Interviewer: The target is a YbaB/EbfC family nucleoid-associated protein.

Target sequence: MLDKFKQVYQLQKKAKEIQKELKNTEVEAKSADLMVKVILTADQKIKSVEINEALLNPSQKKELEEKLVRVLQEGMSRVQAVAAEKTKSLMGDLGINIPGI

Starting binder: SSLINQFFILFIRAQAELVREIKGGDPDEREIAREVFRETLEDDREFFRDDDDEELTEALDEFEEVLDEL

This is the structural model for those sequences.
């Protein structure tokens, strides 16, 4: 009875280690002109946005908005791929073998 | 739910099933299990406090309900 608990508890502990590694794994996305940069973490959170000052005026509002949307979309797409690959790699390193994963 | 959260949901539900099995078992095992599983639930709630995954929250709520009946 308690042996099954130990097995599930150890797997959950390993999964928590994986989640912590995802939080510490950064993914960068930049606009083509490098004026907009976002940093995301592999747990799918936005960590920071960096915008070149040349885009910080009323005449550039639409351009900034369009670039930001594109960079965030690209960043989220990259994060999903990195998170999936990192999760699979860490599961292998920790000896987790779950059928169908 | 994300891939890693699907694993957490699976593990939480497996733990809830273990609580159901222990409910019909040895009283001494039930008392030990109650303390251990309650601590596990508290650790999980803190770990996921900023996670807005509704299915994950539901799994934690179900685990707590089963544990409260132990």
């Amino acid at each position: 009875m308690l042996d099954k608990f130990k097995q599930v508890y150890q797997l959950q502990k390993k999964a928590k280690e994986i989640q912590k590694e995802l939080k510490n794994t950064e993914v960068e996305a930049k606009s083509a002109d490098l004026m907009v940069k976002v940093i995301l973490t592999a747990d799918q959170k936005i960590k920071s946005v960096e915008i070149n000052e040349a885009l910080l005026n009323p005449s550039q509002k639409k351009e900034l908005e369009e670039k930001l949307v594109r960079v965030l979309q690209e960043g989220m797409s990259r994060v999903q791929a990195v998170a999936a690959e990192k999760t699979k790699s860490l599961m292998g390193d920790l000896g987790i073998n779950i059928p169908g994963i | 739910s994300s891939l890693i959260n699907q694993f957490f949901i699976l593990f939480i539900r497996a733990q809830a099933e273990l609580v159901r099995e222990i409910k019909g078992g040895d009283p001494d095992e039930r008392e030990i299990a109650r303390e251990v599983f309650r601590e596990t639930l508290e650790d999980d709630r803190e770990f996921f406090r900023d996670d807005d995954d509704e299915e994950l929250t539901e799994a934690l709520d179900e685990f707590e309900e089963v544990l409260d009946e132990l």

Designer: All structures and outcomes here are computed, and none has been checked by experiment.

Interviewer: The first trial puts valine in place of Leu3, a residue of the binder's first helix that grazes target Thr87 and Ile101. What happens?

Designer: The change is predicted to be neutral and is not kept. Valine brushes the same residues, so side-chain length seems to matter little in this pose.

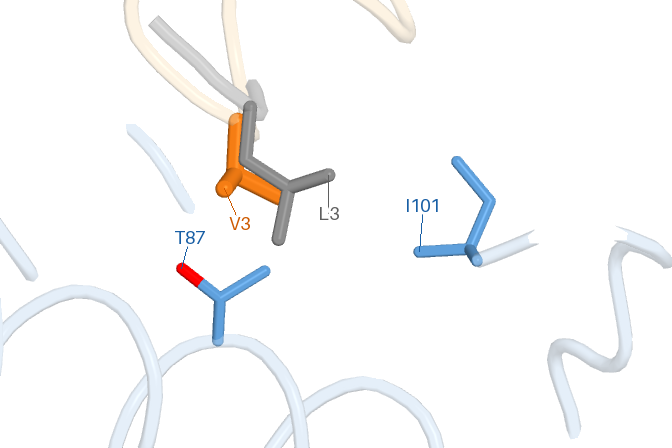
Valine replacing Leu3 near target Thr87 and Ile101, with the old side chain gray, the new one orange and target residues blue. Here and below, any dashes link polar atoms that lie close in one sampled model; the text goes by what most predictions agree on, which may be fewer bonds.

Interviewer: What about asparagine in place of Phe8 and glutamate in place of Phe11? Phe8 rests against target Ala15, Lys16 and Gln19, and Phe11 against target Leu11, Gln12, Ala15 and Ile98.

Designer: The pair underperforms in silico, with no reliable binding arrangement. Polar groups probably cover this largely nonpolar surface poorly.

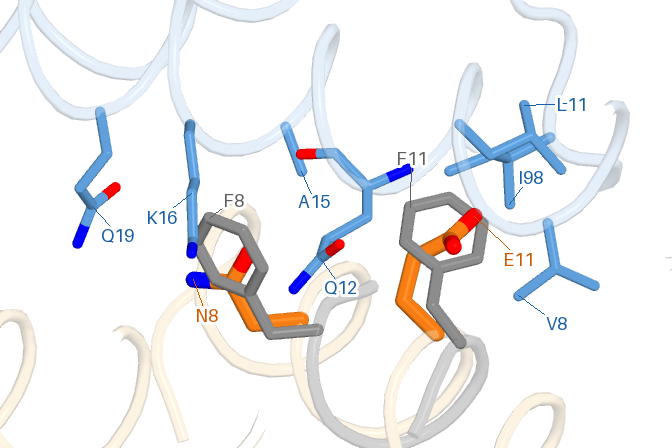
Asparagine at 8 and glutamate at 11, near target Leu11, Ala15 and Gln19.

Interviewer: Next comes serine in place of both Gln15 and Val36. Gln15 contacts target Val8 and hydrogen-bonds to target Gln12, while Val36, in the second helix, meets target Phe5.

Designer: Predicted affinity is about unchanged, so the starting design stays. The binder shifts, leaving Ser15 just grazing target Val8 and Leu11, while Ser36 hydrogen-bonds to target Gln12. One polar contact may compensate for the other.

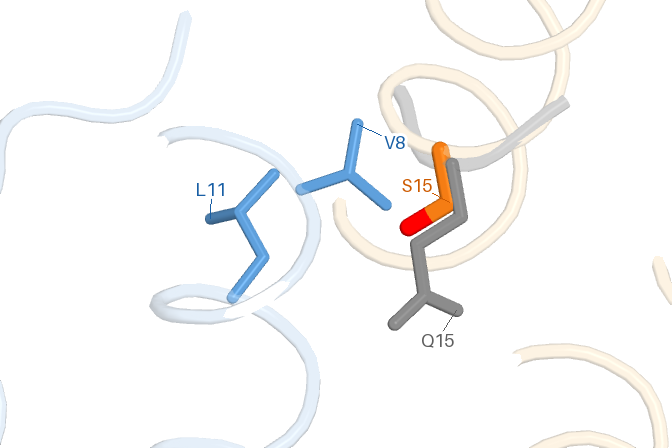
Serine replacing Gln15 near target Val8 and Leu11, with the old binder laid onto the new pose.

Interviewer: And tyrosine in place of Phe8, beside target Ala15, with histidine in place of Glu29, which skims target Met1?

Designer: That is expected to reduce affinity, and the docking becomes uncertain. Tyrosine's hydroxyl may be awkward to bury, but histidine could also contribute.

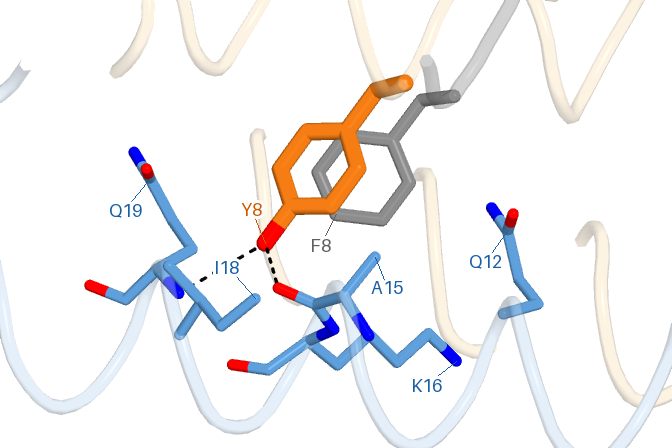
Tyrosine replacing Phe8 near target Ala15, Lys16 and Gln19.

Interviewer: Suppose we have lysine in place of Leu18 and aspartate in place of Glu21. Leu18 lies against target Lys4 and Phe5, and Glu21 against target Met1.

Designer: Together they are predicted to be deleterious. No convincing complex emerges, plausibly because lysine brings positive charge near target Lys4 and aspartate shortens the reach toward Met1.

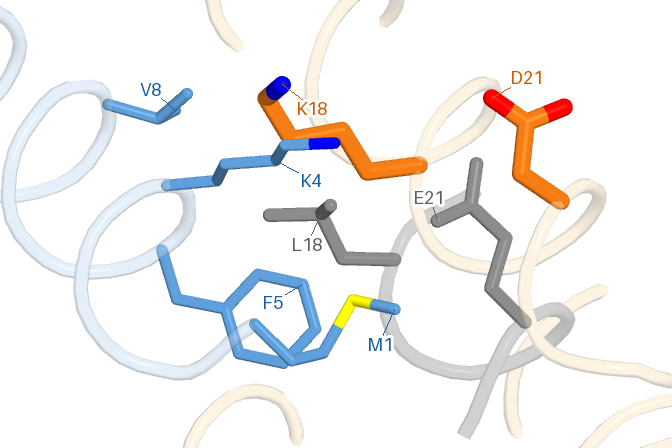
Lysine at 18 and aspartate at 21, near target Met1, Lys4 and Phe5.

Interviewer: How about leucine in place of Gln15, the partner of target Gln12, and asparagine in place of Phe47, which lies along target Lys16, Gln19 and Lys20?

Designer: This variant underperforms in silico and has no well-defined placement. Since serine was tolerated at 15, I suspect the loss of the ring at 47.

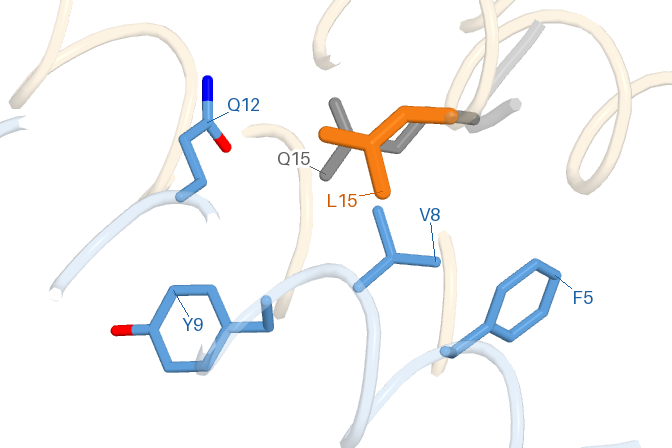
Leucine replacing Gln15 near target Val8 and Gln12.

Interviewer: Tyrosine appears again in place of Phe8, now with glutamine in place of Glu29, at the edge of target Met1.

Designer: Affinity is again expected to fall, with the pose unresolved. The shared tyrosine suggests that the surface around target Ala15 prefers a plain ring, though both trials also remove Glu29.

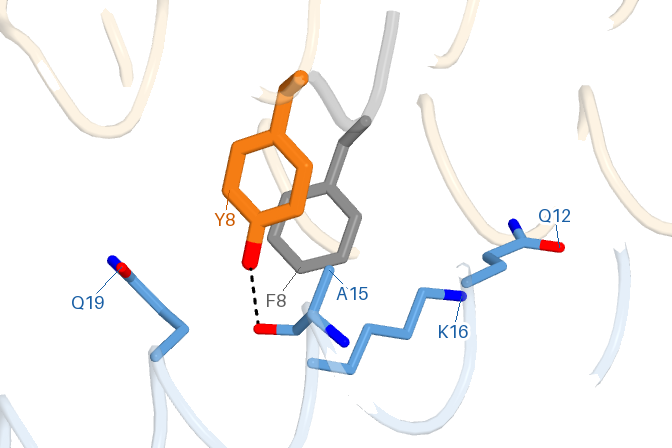
Tyrosine replacing Phe8 beside target Gln12, Ala15 and Gln19.

Interviewer: What does glutamine in place of Phe47 do alone, against target Lys16, Gln19 and Lys20?

Designer: It is predicted to be deleterious, leaving no dependable pose. Phenylalanine probably shelters the carbon-rich stems of those long side chains in a way an amide cannot.

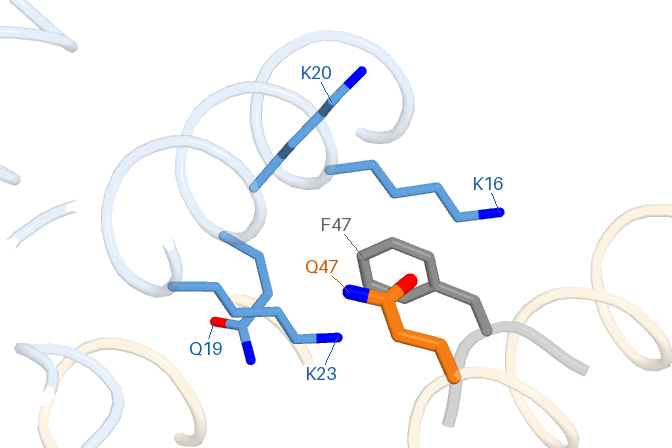
Glutamine replacing Phe47 near target Lys16, Gln19 and Lys20.

Interviewer: Now take valine in place of Phe8, methionine in place of Phe11 and lysine in place of Glu21. The rings flank target Ala15, and the glutamate meets target Met1.

Designer: The combination underperforms in silico, without a credible docking. Nonpolar character alone may not replace the rings' shape, although the charge reversal clouds that reading.

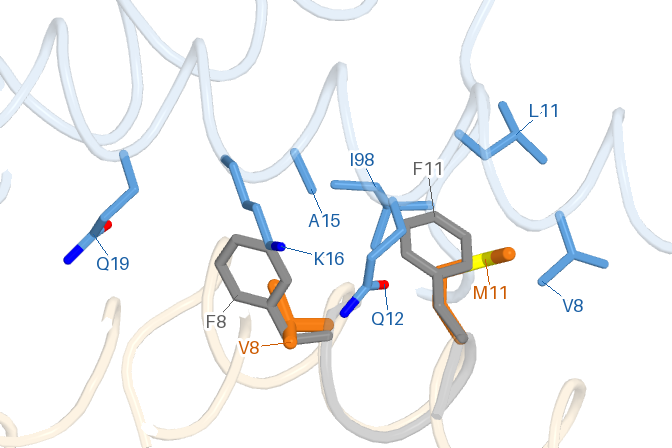
Valine at 8 and methionine at 11, near target Leu11, Ala15 and Ile98.

Interviewer: Another trial has alanine in place of Phe11, lysine in place of Glu21 and serine in place of Asp44. Phe11 covers target Leu11, Glu21 touches target Met1, and Asp44 hydrogen-bonds to target Gln12 and forms a salt bridge with Lys16.

Designer: These changes are expected to reduce affinity, and the binder finds no clear position. Alanine probably leaves a gap, but the effects cannot be separated.

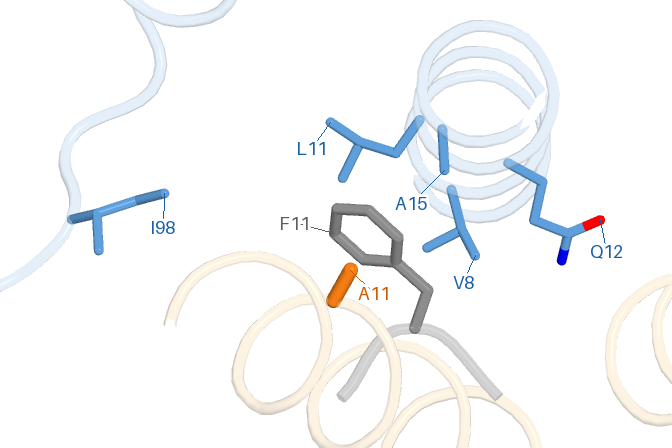
Alanine replacing Phe11 near target Leu11, Ala15 and Ile98.

Interviewer: Then there is tyrosine in place of Leu10, leucine in place of Glu29 and isoleucine in place of Asp44. Leu10 has no consistent contact, Glu29 skims target Met1, and Asp44 engages target Gln12 and Lys16.

Designer: This outperforms the starting design by a wide margin in silico and becomes the best design so far. The pose shifts. Tyr10 hydrogen-bonds to target Gln7 and nestles against Leu11, Ile96 and Ile98, while the binder's Leu29 reaches target Phe5. Ile44 makes no lasting contact, so the old salt bridge is dispensable here. Added nonpolar burial probably helps, though no change can be credited alone.

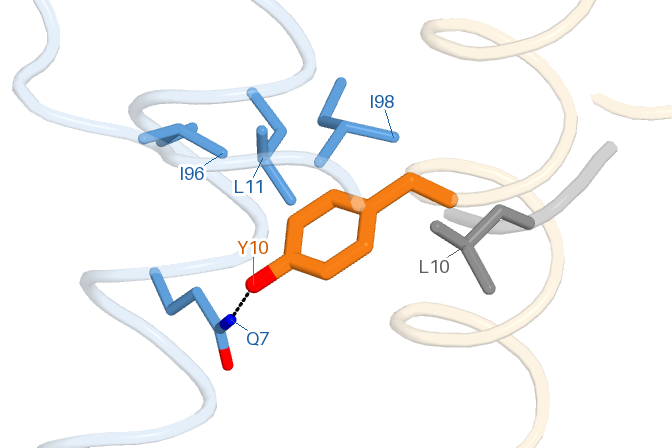
Tyrosine replacing Leu10 near target Gln7, Leu11, Ile96 and Ile98.

Interviewer: On that design, what about leucine in place of Phe7? The ring sits among target Leu11, Lys14, Ala15, Ile18, Met91 and Ile98.

Designer: It is predicted to be deleterious and is dropped. The binder moves, and Leu7 meets target Ala84, Thr87, Lys88, Ile98 and Ile101. The larger ring seems necessary to fill the original pocket.

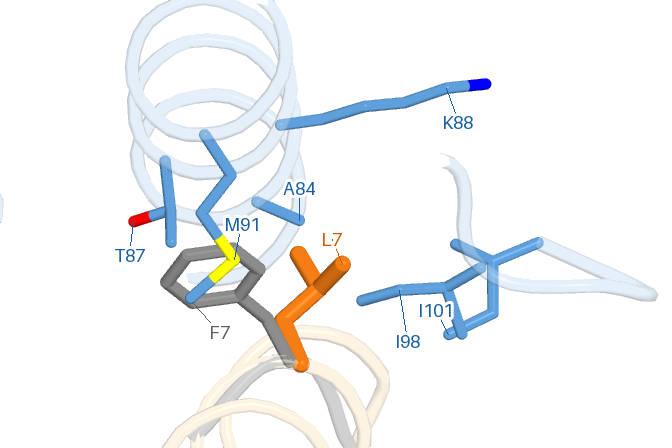
Leucine replacing Phe7 near target Thr87, Met91 and Ile98, with the old binder laid onto the new pose.

Interviewer: Consider glutamate in place of Gln6, leucine in place of Ala14 and tryptophan in place of Phe47. Gln6 touches target Ile101, Ala14 grazes target Val8 and Leu11, and Phe47 now meets target Gln19, Lys23 and Asp43.

Designer: Expected affinity drops sharply, and no trustworthy pose remains. The larger side chains may crowd the interface, or the new charge may suit target Ile101 poorly.

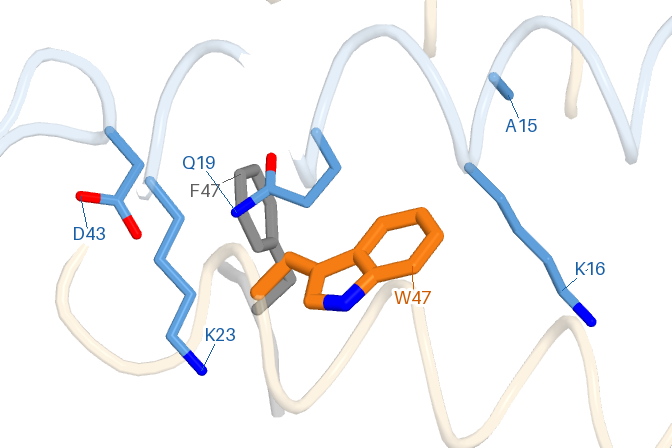
Tryptophan replacing Phe47 near target Gln19, Lys23 and Asp43.

Interviewer: And lysine in place of Leu3, with leucine in place of Arg49? Leu3 now lies against target Ala84, Thr87, Lys88, Met91 and Ile101. Arg49, in a loop, sits near the like-charged target Lys45.

Designer: The pair badly underperforms in silico. The binder shifts, its Lys3 retains only target Ala84, and Leu49 has no stable partner. Placing charge on a largely nonpolar patch beside target Lys88 probably outweighs any relief of repulsion.

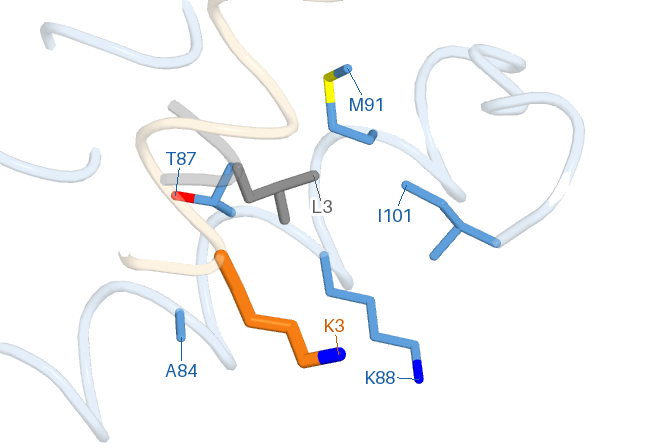
Lysine replacing Leu3 near target Ala84, Lys88 and Met91.

Interviewer: Next is serine in place of Phe8, methionine in place of Phe11 and phenylalanine in place of Gln15. The original rings border target Ala15, while Gln15 only brushes target Val8.

Designer: That is predicted to be strongly deleterious, with no settled complex. A new ring farther along the helix apparently cannot make up for those removed, and may itself fit poorly.

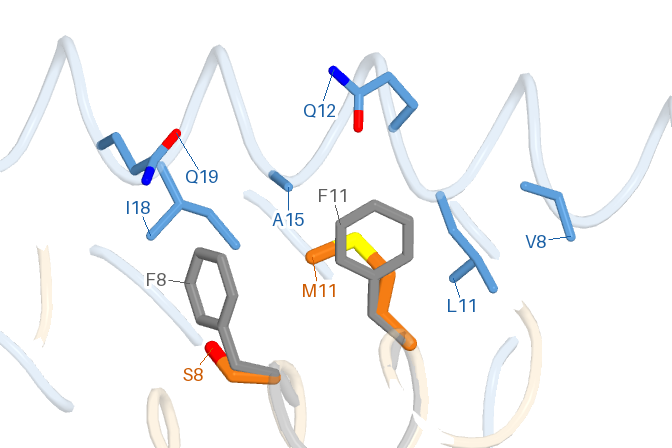
Serine at 8 and methionine at 11 near target Leu11 and Ala15, with the variant laid onto the earlier design's pose.

Interviewer: Valine returns in place of Leu3, on the patch around target Thr87 and Met91, alongside aspartate in place of Glu17, which lightly touches target Lys4.

Designer: This is expected to enhance affinity, and both changes carry forward. Val3 keeps target Thr87 and Ile101, and Asp17 still barely reaches target Lys4. The contacts do not explain the gain, and valine's earlier neutral result came from a different pose.

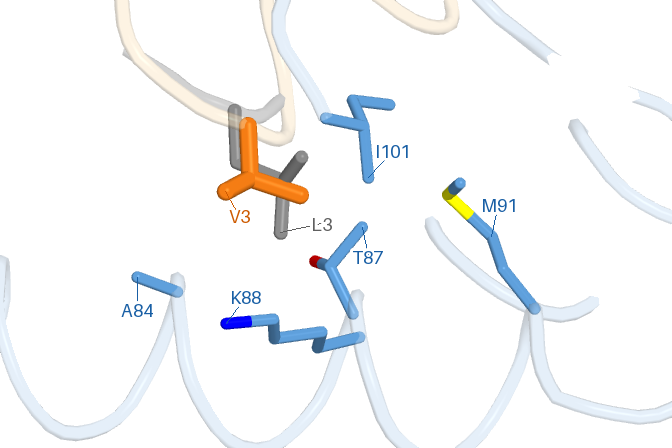
Valine replacing Leu3 near target Thr87, Met91 and Ile101.

Interviewer: What about proline in place of Ile4, which touches target Leu22, Ala83 and Thr87?

Designer: The change is predicted to be beneficial, giving a new best design so far. Pro4 retains target Leu22 and Ala83, and the neighboring Val3 gains target Ala84. Proline is often accommodated in a helix's first turn, where its rigidity may help position the binder's tip.

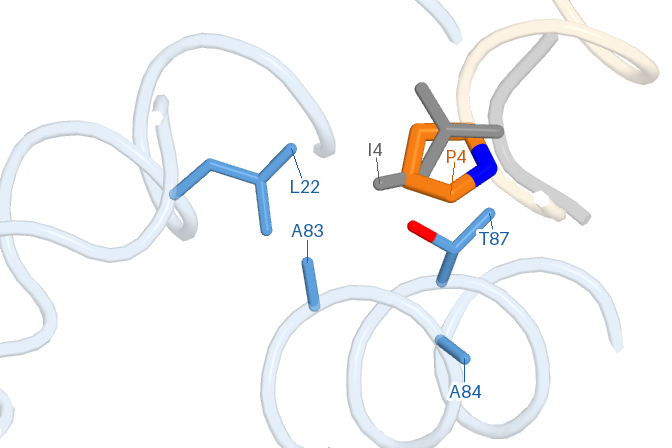
Proline replacing Ile4 near target Leu22, Ala83 and Thr87.

Interviewer: Now take isoleucine in place of Gln6, glutamine in place of Glu21 and asparagine in place of Asp43. Gln6 contacts target Ile101, Glu21 touches target Met1 and forms a salt bridge with Lys4, and the binder's Asp43 forms one with target Lys16.

Designer: It falls far short of the best design so far in silico. Ile6 keeps target Ile101, Gln21 merely leans on target Lys4, and Asn43 hydrogen-bonds to target Gln19. The salt bridges vanish, as does Tyr10's hydrogen bond to target Gln7. Lost charge pairing is a likely cause.

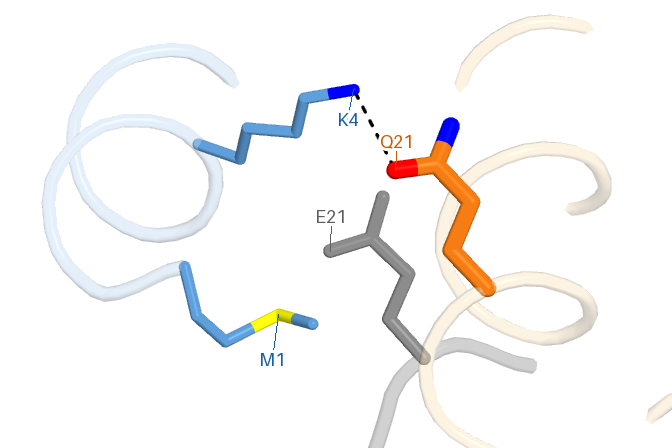
Glutamine replacing Glu21 near target Met1 and Lys4.

Interviewer: Which design is best overall?

Designer: The one carrying Val3, Pro4, Tyr10, Asp17, Leu29 and Ile44. It far outperforms the start in silico, with a confidently modelled interface.

Final binder: SSVPNQFFIYFIRAQADLVREIKGGDPDLREIAREVFRETLEDIREFFRDDDDEELTEALDEFEEVLDEL

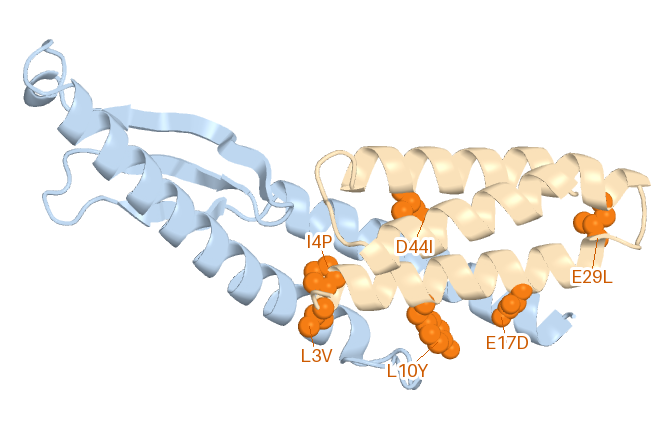
The whole final complex, with the target pale blue, the binder pale orange and side chains that differ from the start as orange spheres.

Interviewer: What does this target want from a binder?

Designer: The predictions favor an aromatic face on the first helix. Phe7 fills the pocket around target Leu11, Ile18, Met91 and Ile98, Phe8 and Phe11 flank target Ala15, and Tyr10 combines nonpolar contact with a hydrogen bond to target Gln7. On the second helix, Phe47 covers target Gln19, Leu22 and Lys23. Positions 7 and 47 have support from single changes, while the others rest on combined trials.

Compact nonpolar residues suit positions 3 and 4, and Leu18 suits the surface by target Phe5 and Val8. Around the edges, the binder's Glu21, Asp43 and Asp50 pair with target Lys4, Lys16 and Lys45, respectively. The predictions argue against shrinking the phenylalanines or making them polar, putting lysine at 3, 18 or 21, and neutralizing the acids at 21 and 43 together.